Researcher: The target is a BRCT domain-containing protein from Ignavibacteria, possibly a single domain of it: MFSKIIKISLFLFFAASVTNFAQDKLGNDTVDNLVNKLKQKVLLNDTQVKEVTLILSKYSASEKDEVNNIEKKIKKLLDARQKIKFEIIKKDWLKEVIESLE

The starting binder is a 91-residue minibinder: SYSDEEIDAIFEKQADLFFKAAIAFVSGEWSEEFDDLSEAQSKFIAFVLRKHGEKVESREITREEIREAFHEFLEQNPELAEQFAIDAANQ

Where do they meet?

Modeller: On a helical part of the target. The binder's Phe25, Trp30, Ile45 and Leu49 cover a patch around the target's Ile84 and Ile88, bordered by Arg81, Lys85 and Glu87. Binder Glu39 forms a salt bridge with target Lys75. All structures and effects on binding here are computed, not measured.

Researcher: What does W30D do?

Modeller: It is predicted to destabilize the complex. Trp30, in a binder loop, rests against the target's Ala80, Arg81 and Ile84, whereas aspartate finds no lasting contact. The binder's Glu29 and Phe34 gain contacts there, apparently without compensating.

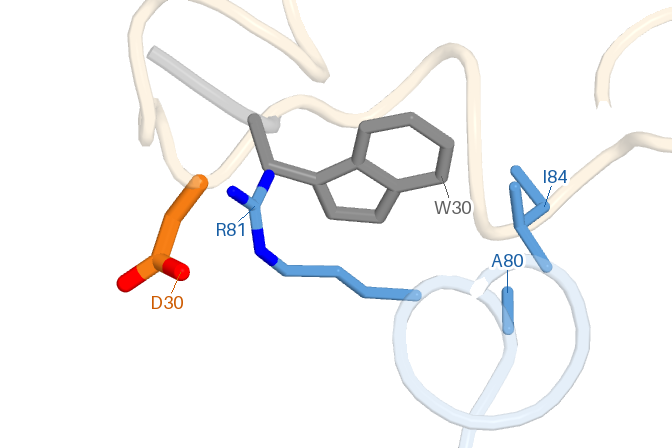
W30D near target Ala80, Arg81 and Ile84, with the old side chain gray, the new one orange and target residues blue. These views use one predicted model apiece and draw its polar contacts as dashes; the text counts only contacts that most of the models share.

Researcher: And W30S+L49E?

Modeller: Predicted affinity is far lower, and the binder has no reliable placement. Serine removes the loop's aromatic ring, while glutamate puts charge where Leu49, in helix 2, meets target Ile88. Either could be responsible.

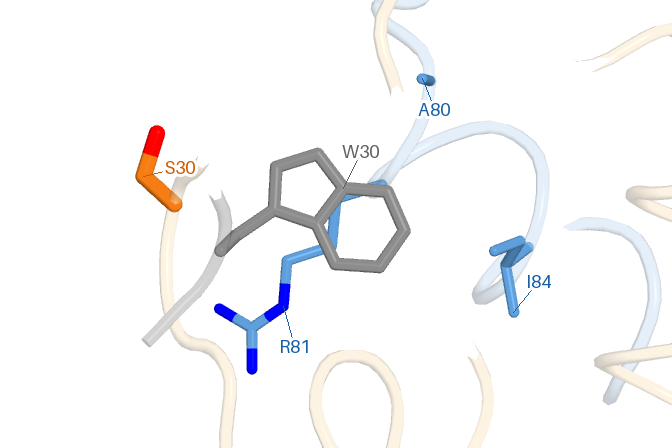
W30S laid onto the earlier design's pose, near target Ala80, Arg81 and Ile84.

Researcher: What about A21V, in helix 1?

Modeller: This candidate is superior by the score and becomes the template, the design that later substitutions build on. Alanine has no steady contact, but valine grazes target Ile84, and binder Ala46 now packs against target Ile88. The extra bulk may snug up the hydrophobic patch.

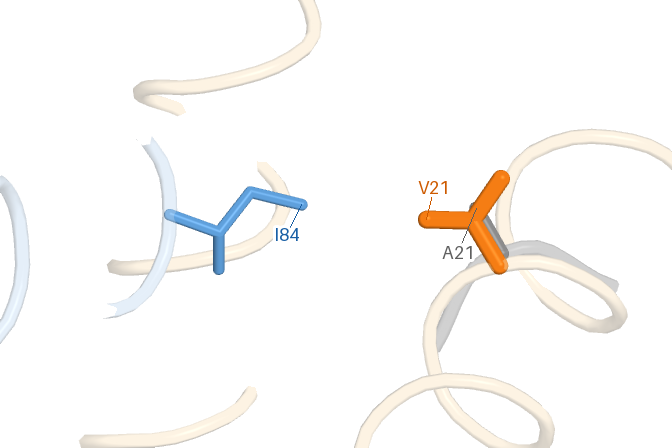
A21V beside target Ile84.

Researcher: How does E39S+A46Y fare?

Modeller: It is predicted to destabilize the complex greatly, leaving no trustworthy pose. Both positions lie in helix 2. Serine cannot keep the salt bridge to target Lys75, and tyrosine may crowd target Glu87 and Ile88, where alanine fits. This candidate cannot separate those effects.

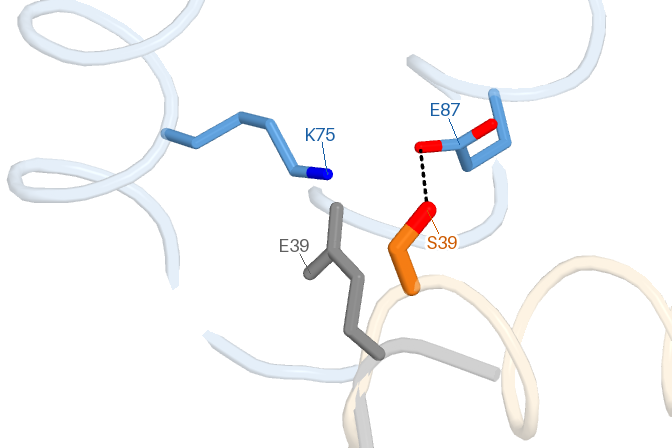
E39S near target Lys75 and Glu87.

Researcher: What happens with F25E+S42V?

Modeller: Predicted affinity is higher, and both enter the template. In helix 1, Glu25 gives up phenylalanine's contact with target Ile88 but keeps the others, adding salt bridges to Arg81 and Lys85. In helix 2, Ser42 only brushes target Ile84 and Glu87, whereas valine packs against Lys83 and Ile84. Charge pairing and burial may both contribute.

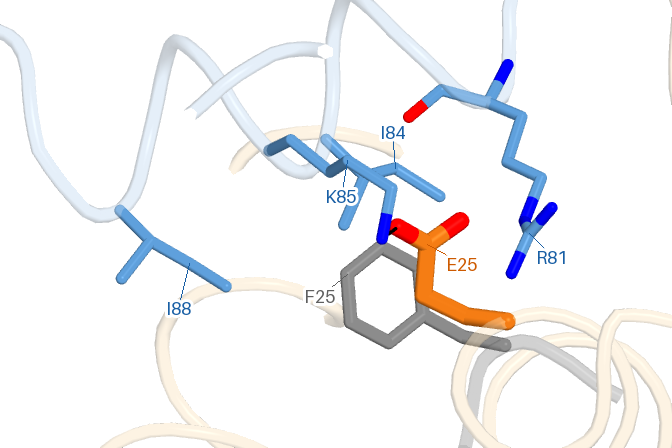
F25E among target Arg81, Ile84, Lys85 and Ile88.

Researcher: And W30V on that template?

Modeller: It is inferior by the score. Valine only skims target Arg81 and seems too short to cover Ala80 and Ile84. Binder Glu25 also loses packing, and new contacts from the binder's Ala24, Glu29 and Phe34 to Arg81 do not make up the difference.

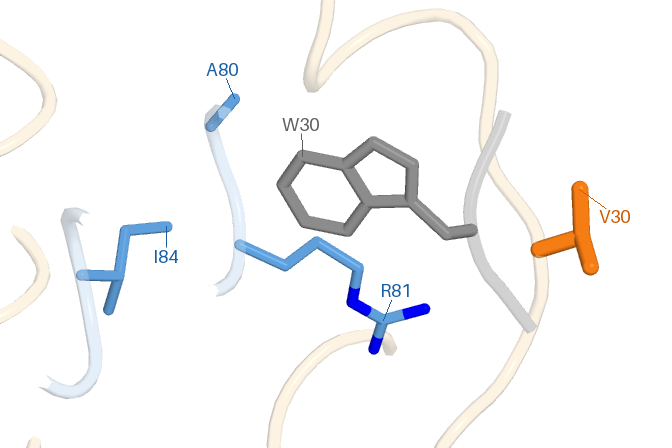
W30V near target Ala80, Arg81 and Ile84.

Researcher: What does A24E do in helix 1?

Modeller: It lowers predicted affinity. Alanine lightly touches target Arg81, and Glu24 makes a backbone hydrogen bond to it, but binder Glu25 loses its packing and salt bridge with that arginine. The exchange looks unfavorable.

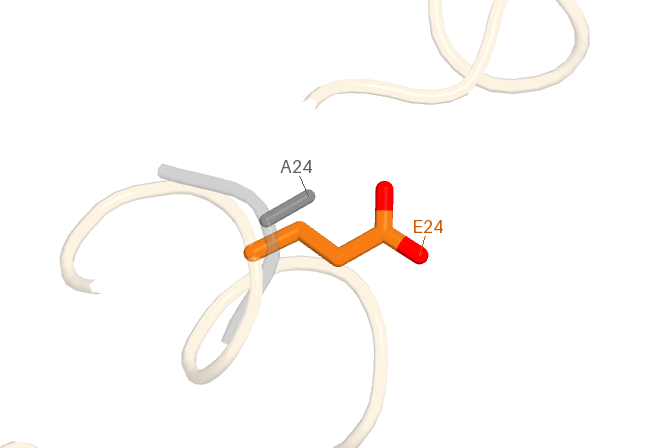
A24E, with no target residue close enough to be drawn.

Researcher: How about I23F+D35E?

Modeller: Predicted affinity is about the same, so the template stays. Position 23 in helix 1 has no stable target contact with either side chain, and loop position 35 just grazes target Ala80 in both forms.

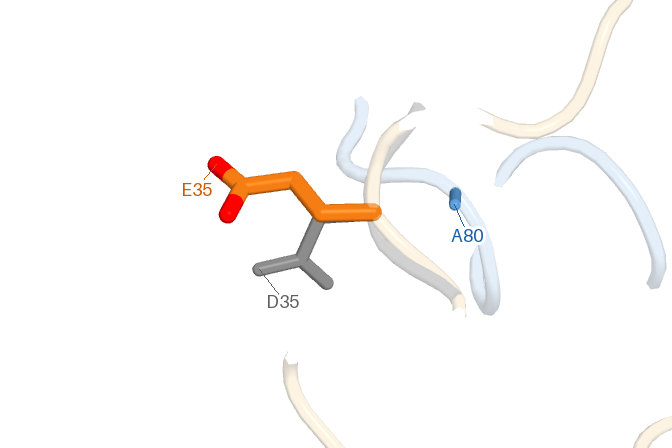
D35E beside target Ala80.

Researcher: What comes of E25D+V42I?

Modeller: The pair is predicted to stabilize the complex and is carried forward. The shorter Asp25 sheds glutamate's packing, yet keeps the backbone hydrogen bond to target Arg81 and the salt bridges to Arg81 and Lys85. Ile42 contacts target Lys83 and Ile84 as valine does, perhaps filling the space better. Neither substitution can be credited alone.

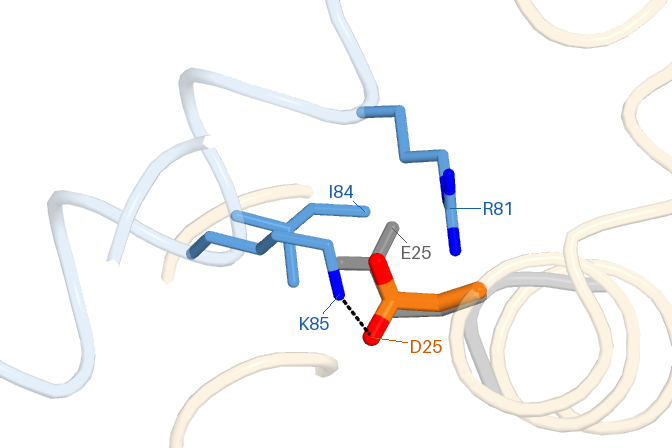
E25D near target Arg81, Ile84 and Lys85.

Researcher: And L37W+R50M?

Modeller: That candidate is inferior by the score. In the loop, Trp37 loses leucine's faint contact with target Ala80 and Ile84. In helix 2, Met50 still meets target Ile88 but lacks arginine's hydrogen bond to the Glu87 backbone. Binder Asp25 also loses its backbone bond to target Arg81, so the cause is unclear.

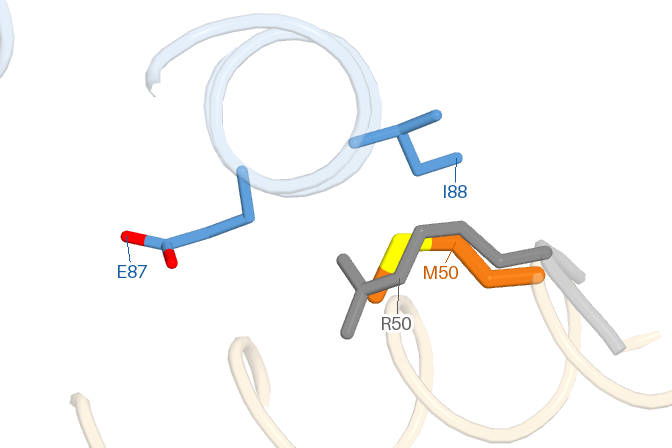
R50M near target Glu87 and Ile88.

Researcher: What about K43E+L49M, both in helix 2?

Modeller: Predicted affinity is lower. Lys43 lies against target Glu87, so glutamate there brings like charges together. Met49 preserves leucine's contact with target Ile88. Repulsion is the likelier explanation, though it is not isolated.

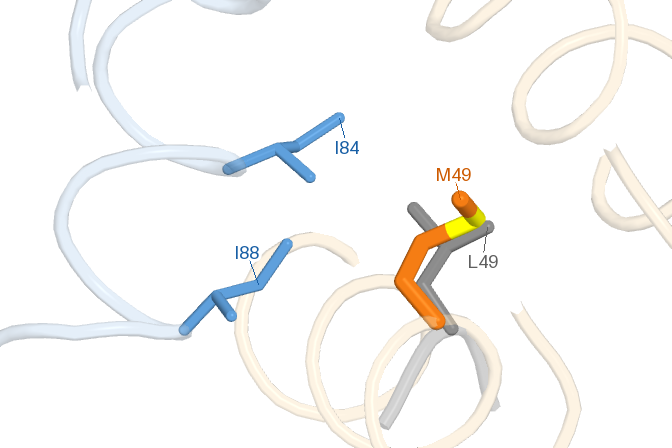
L49M near target Ile84 and Ile88.

Researcher: How does W30L+I42R compare?

Modeller: It is far inferior by the score, with no dependable binding geometry. Leucine offers less surface than tryptophan, and arginine puts positive charge where Ile42 meets target Lys83 and Ile84. Both plausibly disrupt the patch.

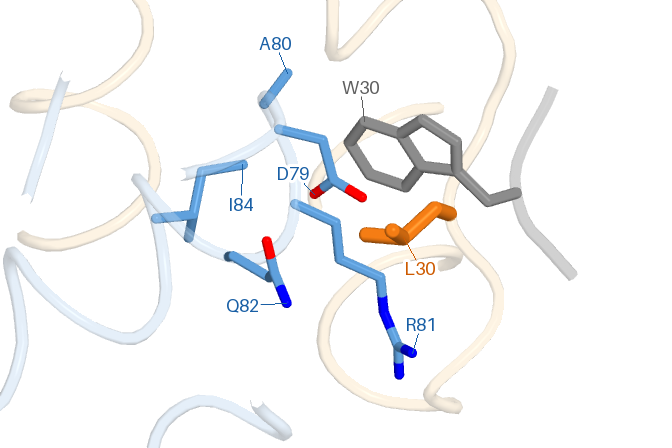
W30L laid onto the earlier design's pose, near target Ala80, Arg81 and Ile84.

Researcher: And A46Y by itself?

Modeller: Predicted affinity is much lower, and again the binder cannot be placed with confidence. Ala46 sits against target Glu87, probably with no room for a ring. This substitution could therefore be enough to explain the result for E39S+A46Y.

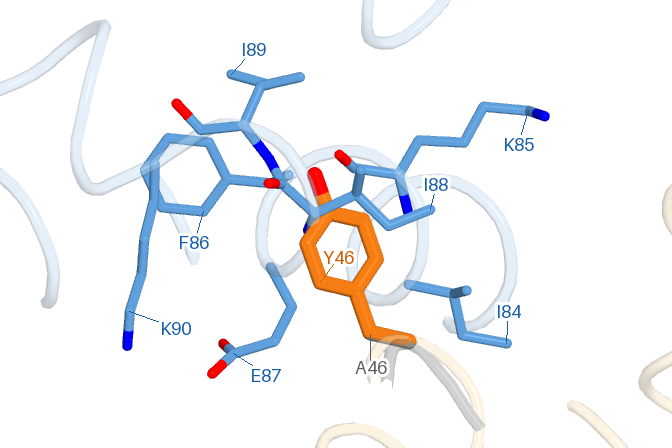
A46Y laid onto the earlier design's pose, near target Ile84, Glu87 and Ile88.

Researcher: What does E39W+K43E do?

Modeller: It is predicted to destabilize the complex severely. Trp39 packs against target Lys75, Lys83 and Glu87 but forfeits the Lys75 salt bridge, while Glu43 again faces Glu87. Added surface seems a poor replacement for matched charges here.

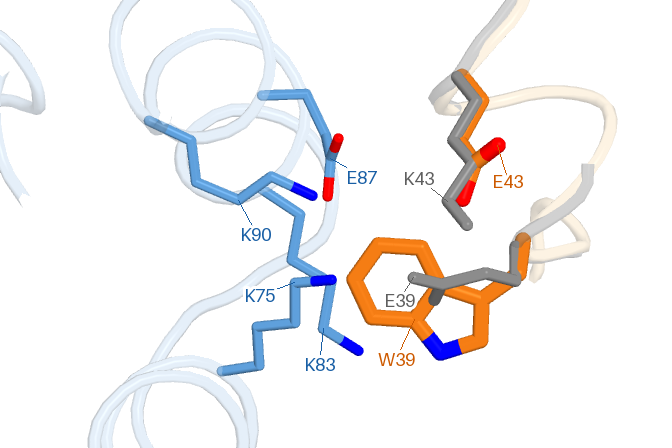
E39W+K43E near target Lys75, Lys83, Glu87 and Lys90.

Researcher: What about W30Y?

Modeller: Predicted affinity is far lower. Although aromatic, tyrosine hardly reaches target Arg81 and loses the packing on Ala80 and Ile84. Binder Phe34 picks up contacts with Arg81 and Ile84, but the site appears to need tryptophan's particular shape.

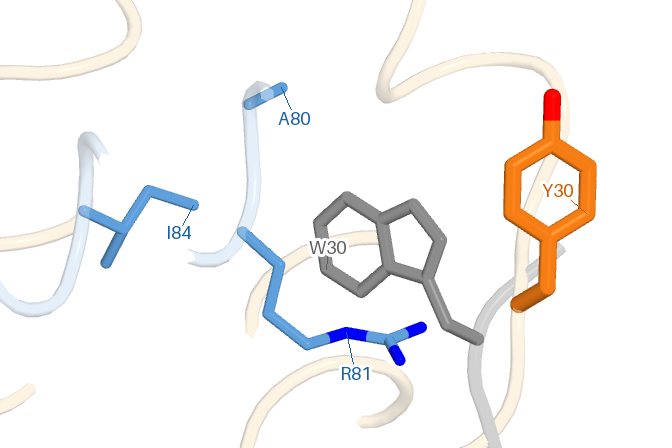
W30Y near target Ala80, Arg81 and Ile84.

Researcher: And A24W?

Modeller: By the score, it is inferior. Tryptophan turns alanine's light touch into packing against target Arg81, Ile84 and Lys85, but binder Asp25 loses its hydrogen bond and salt bridge to Arg81. As with A24E, a larger residue seems to interfere with its neighbor.

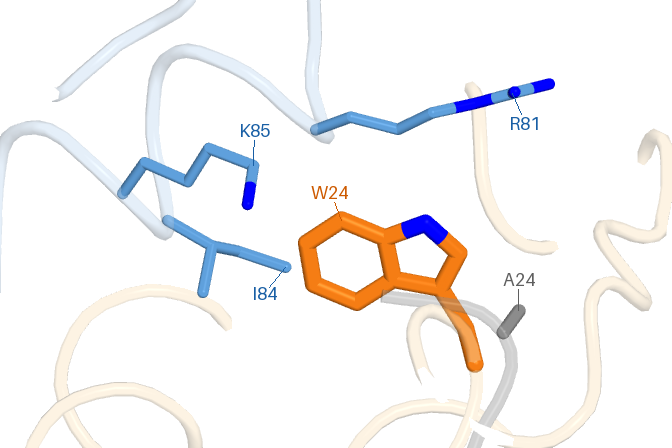
A24W near target Arg81, Ile84 and Lys85.

Researcher: How does W30Q fare?

Modeller: It is predicted to destabilize the complex strongly. Polar glutamine replaces tryptophan's broad packing with a glancing contact to target Arg81. Other binder residues engage that arginine, but Asp25 loses its backbone bond to it, and binder Arg50 slips off target Ile88.

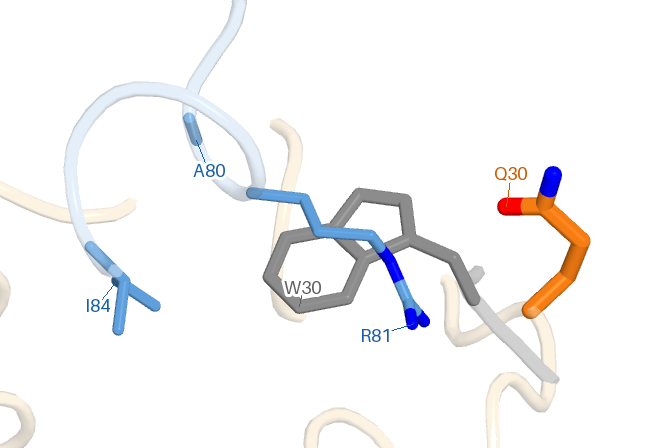
W30Q near target Ala80, Arg81 and Ile84.

Researcher: What happens with R50P?

Modeller: Predicted affinity is essentially unchanged, and the template keeps arginine. Proline retains the contact with target Ile88 without the hydrogen bond to the Glu87 backbone, suggesting that bond matters little. Proline usually strains a helix, and the contacts do not explain its tolerance here.

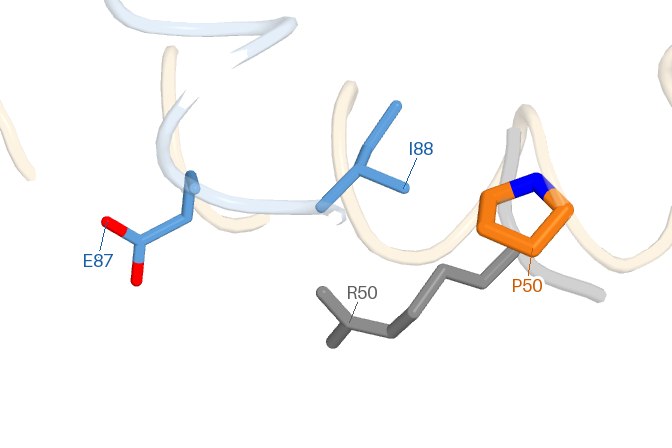
R50P near target Glu87 and Ile88.

Researcher: Which design is best overall?

Modeller: The one carrying A21V+F25D+S42I, with predicted affinity far higher than at the start: SYSDEEIDAIFEKQADLFFKVAIADVSGEWSEEFDDLSEAQIKFIAFVLRKHGEKVESREITREEIREAFHEFLEQNPELAEQFAIDAANQ

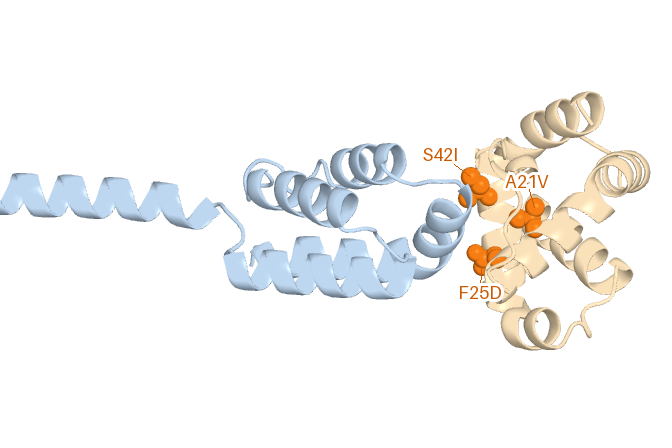
The final complex, with the target pale blue, the binder pale orange and the side chains changed by A21V+F25D+S42I as orange spheres.

Researcher: So what does this target want from a binder?

Modeller: The predictions favor hydrophobic cover over the target's Ile84 and Ile88, bordered by complementary charges. The binder supplies that cover with tryptophan at 30 and aliphatic side chains at 42, 45 and 49, helped by valine at 21. Around it, the favored design has an acid at 25 for target Arg81 and Lys85, glutamate at 39 for target Lys75, and lysine at 43 beside target Glu87, although the evidence for these charges and for position 42 comes from paired substitutions.

The predictions argue against replacing the binder's Trp30, enlarging Ala24 or Ala46, making position 43 acidic, or putting charge at 42 or 49. Extra contacts appear to help only when they leave the tryptophan packing and the salt bridges intact.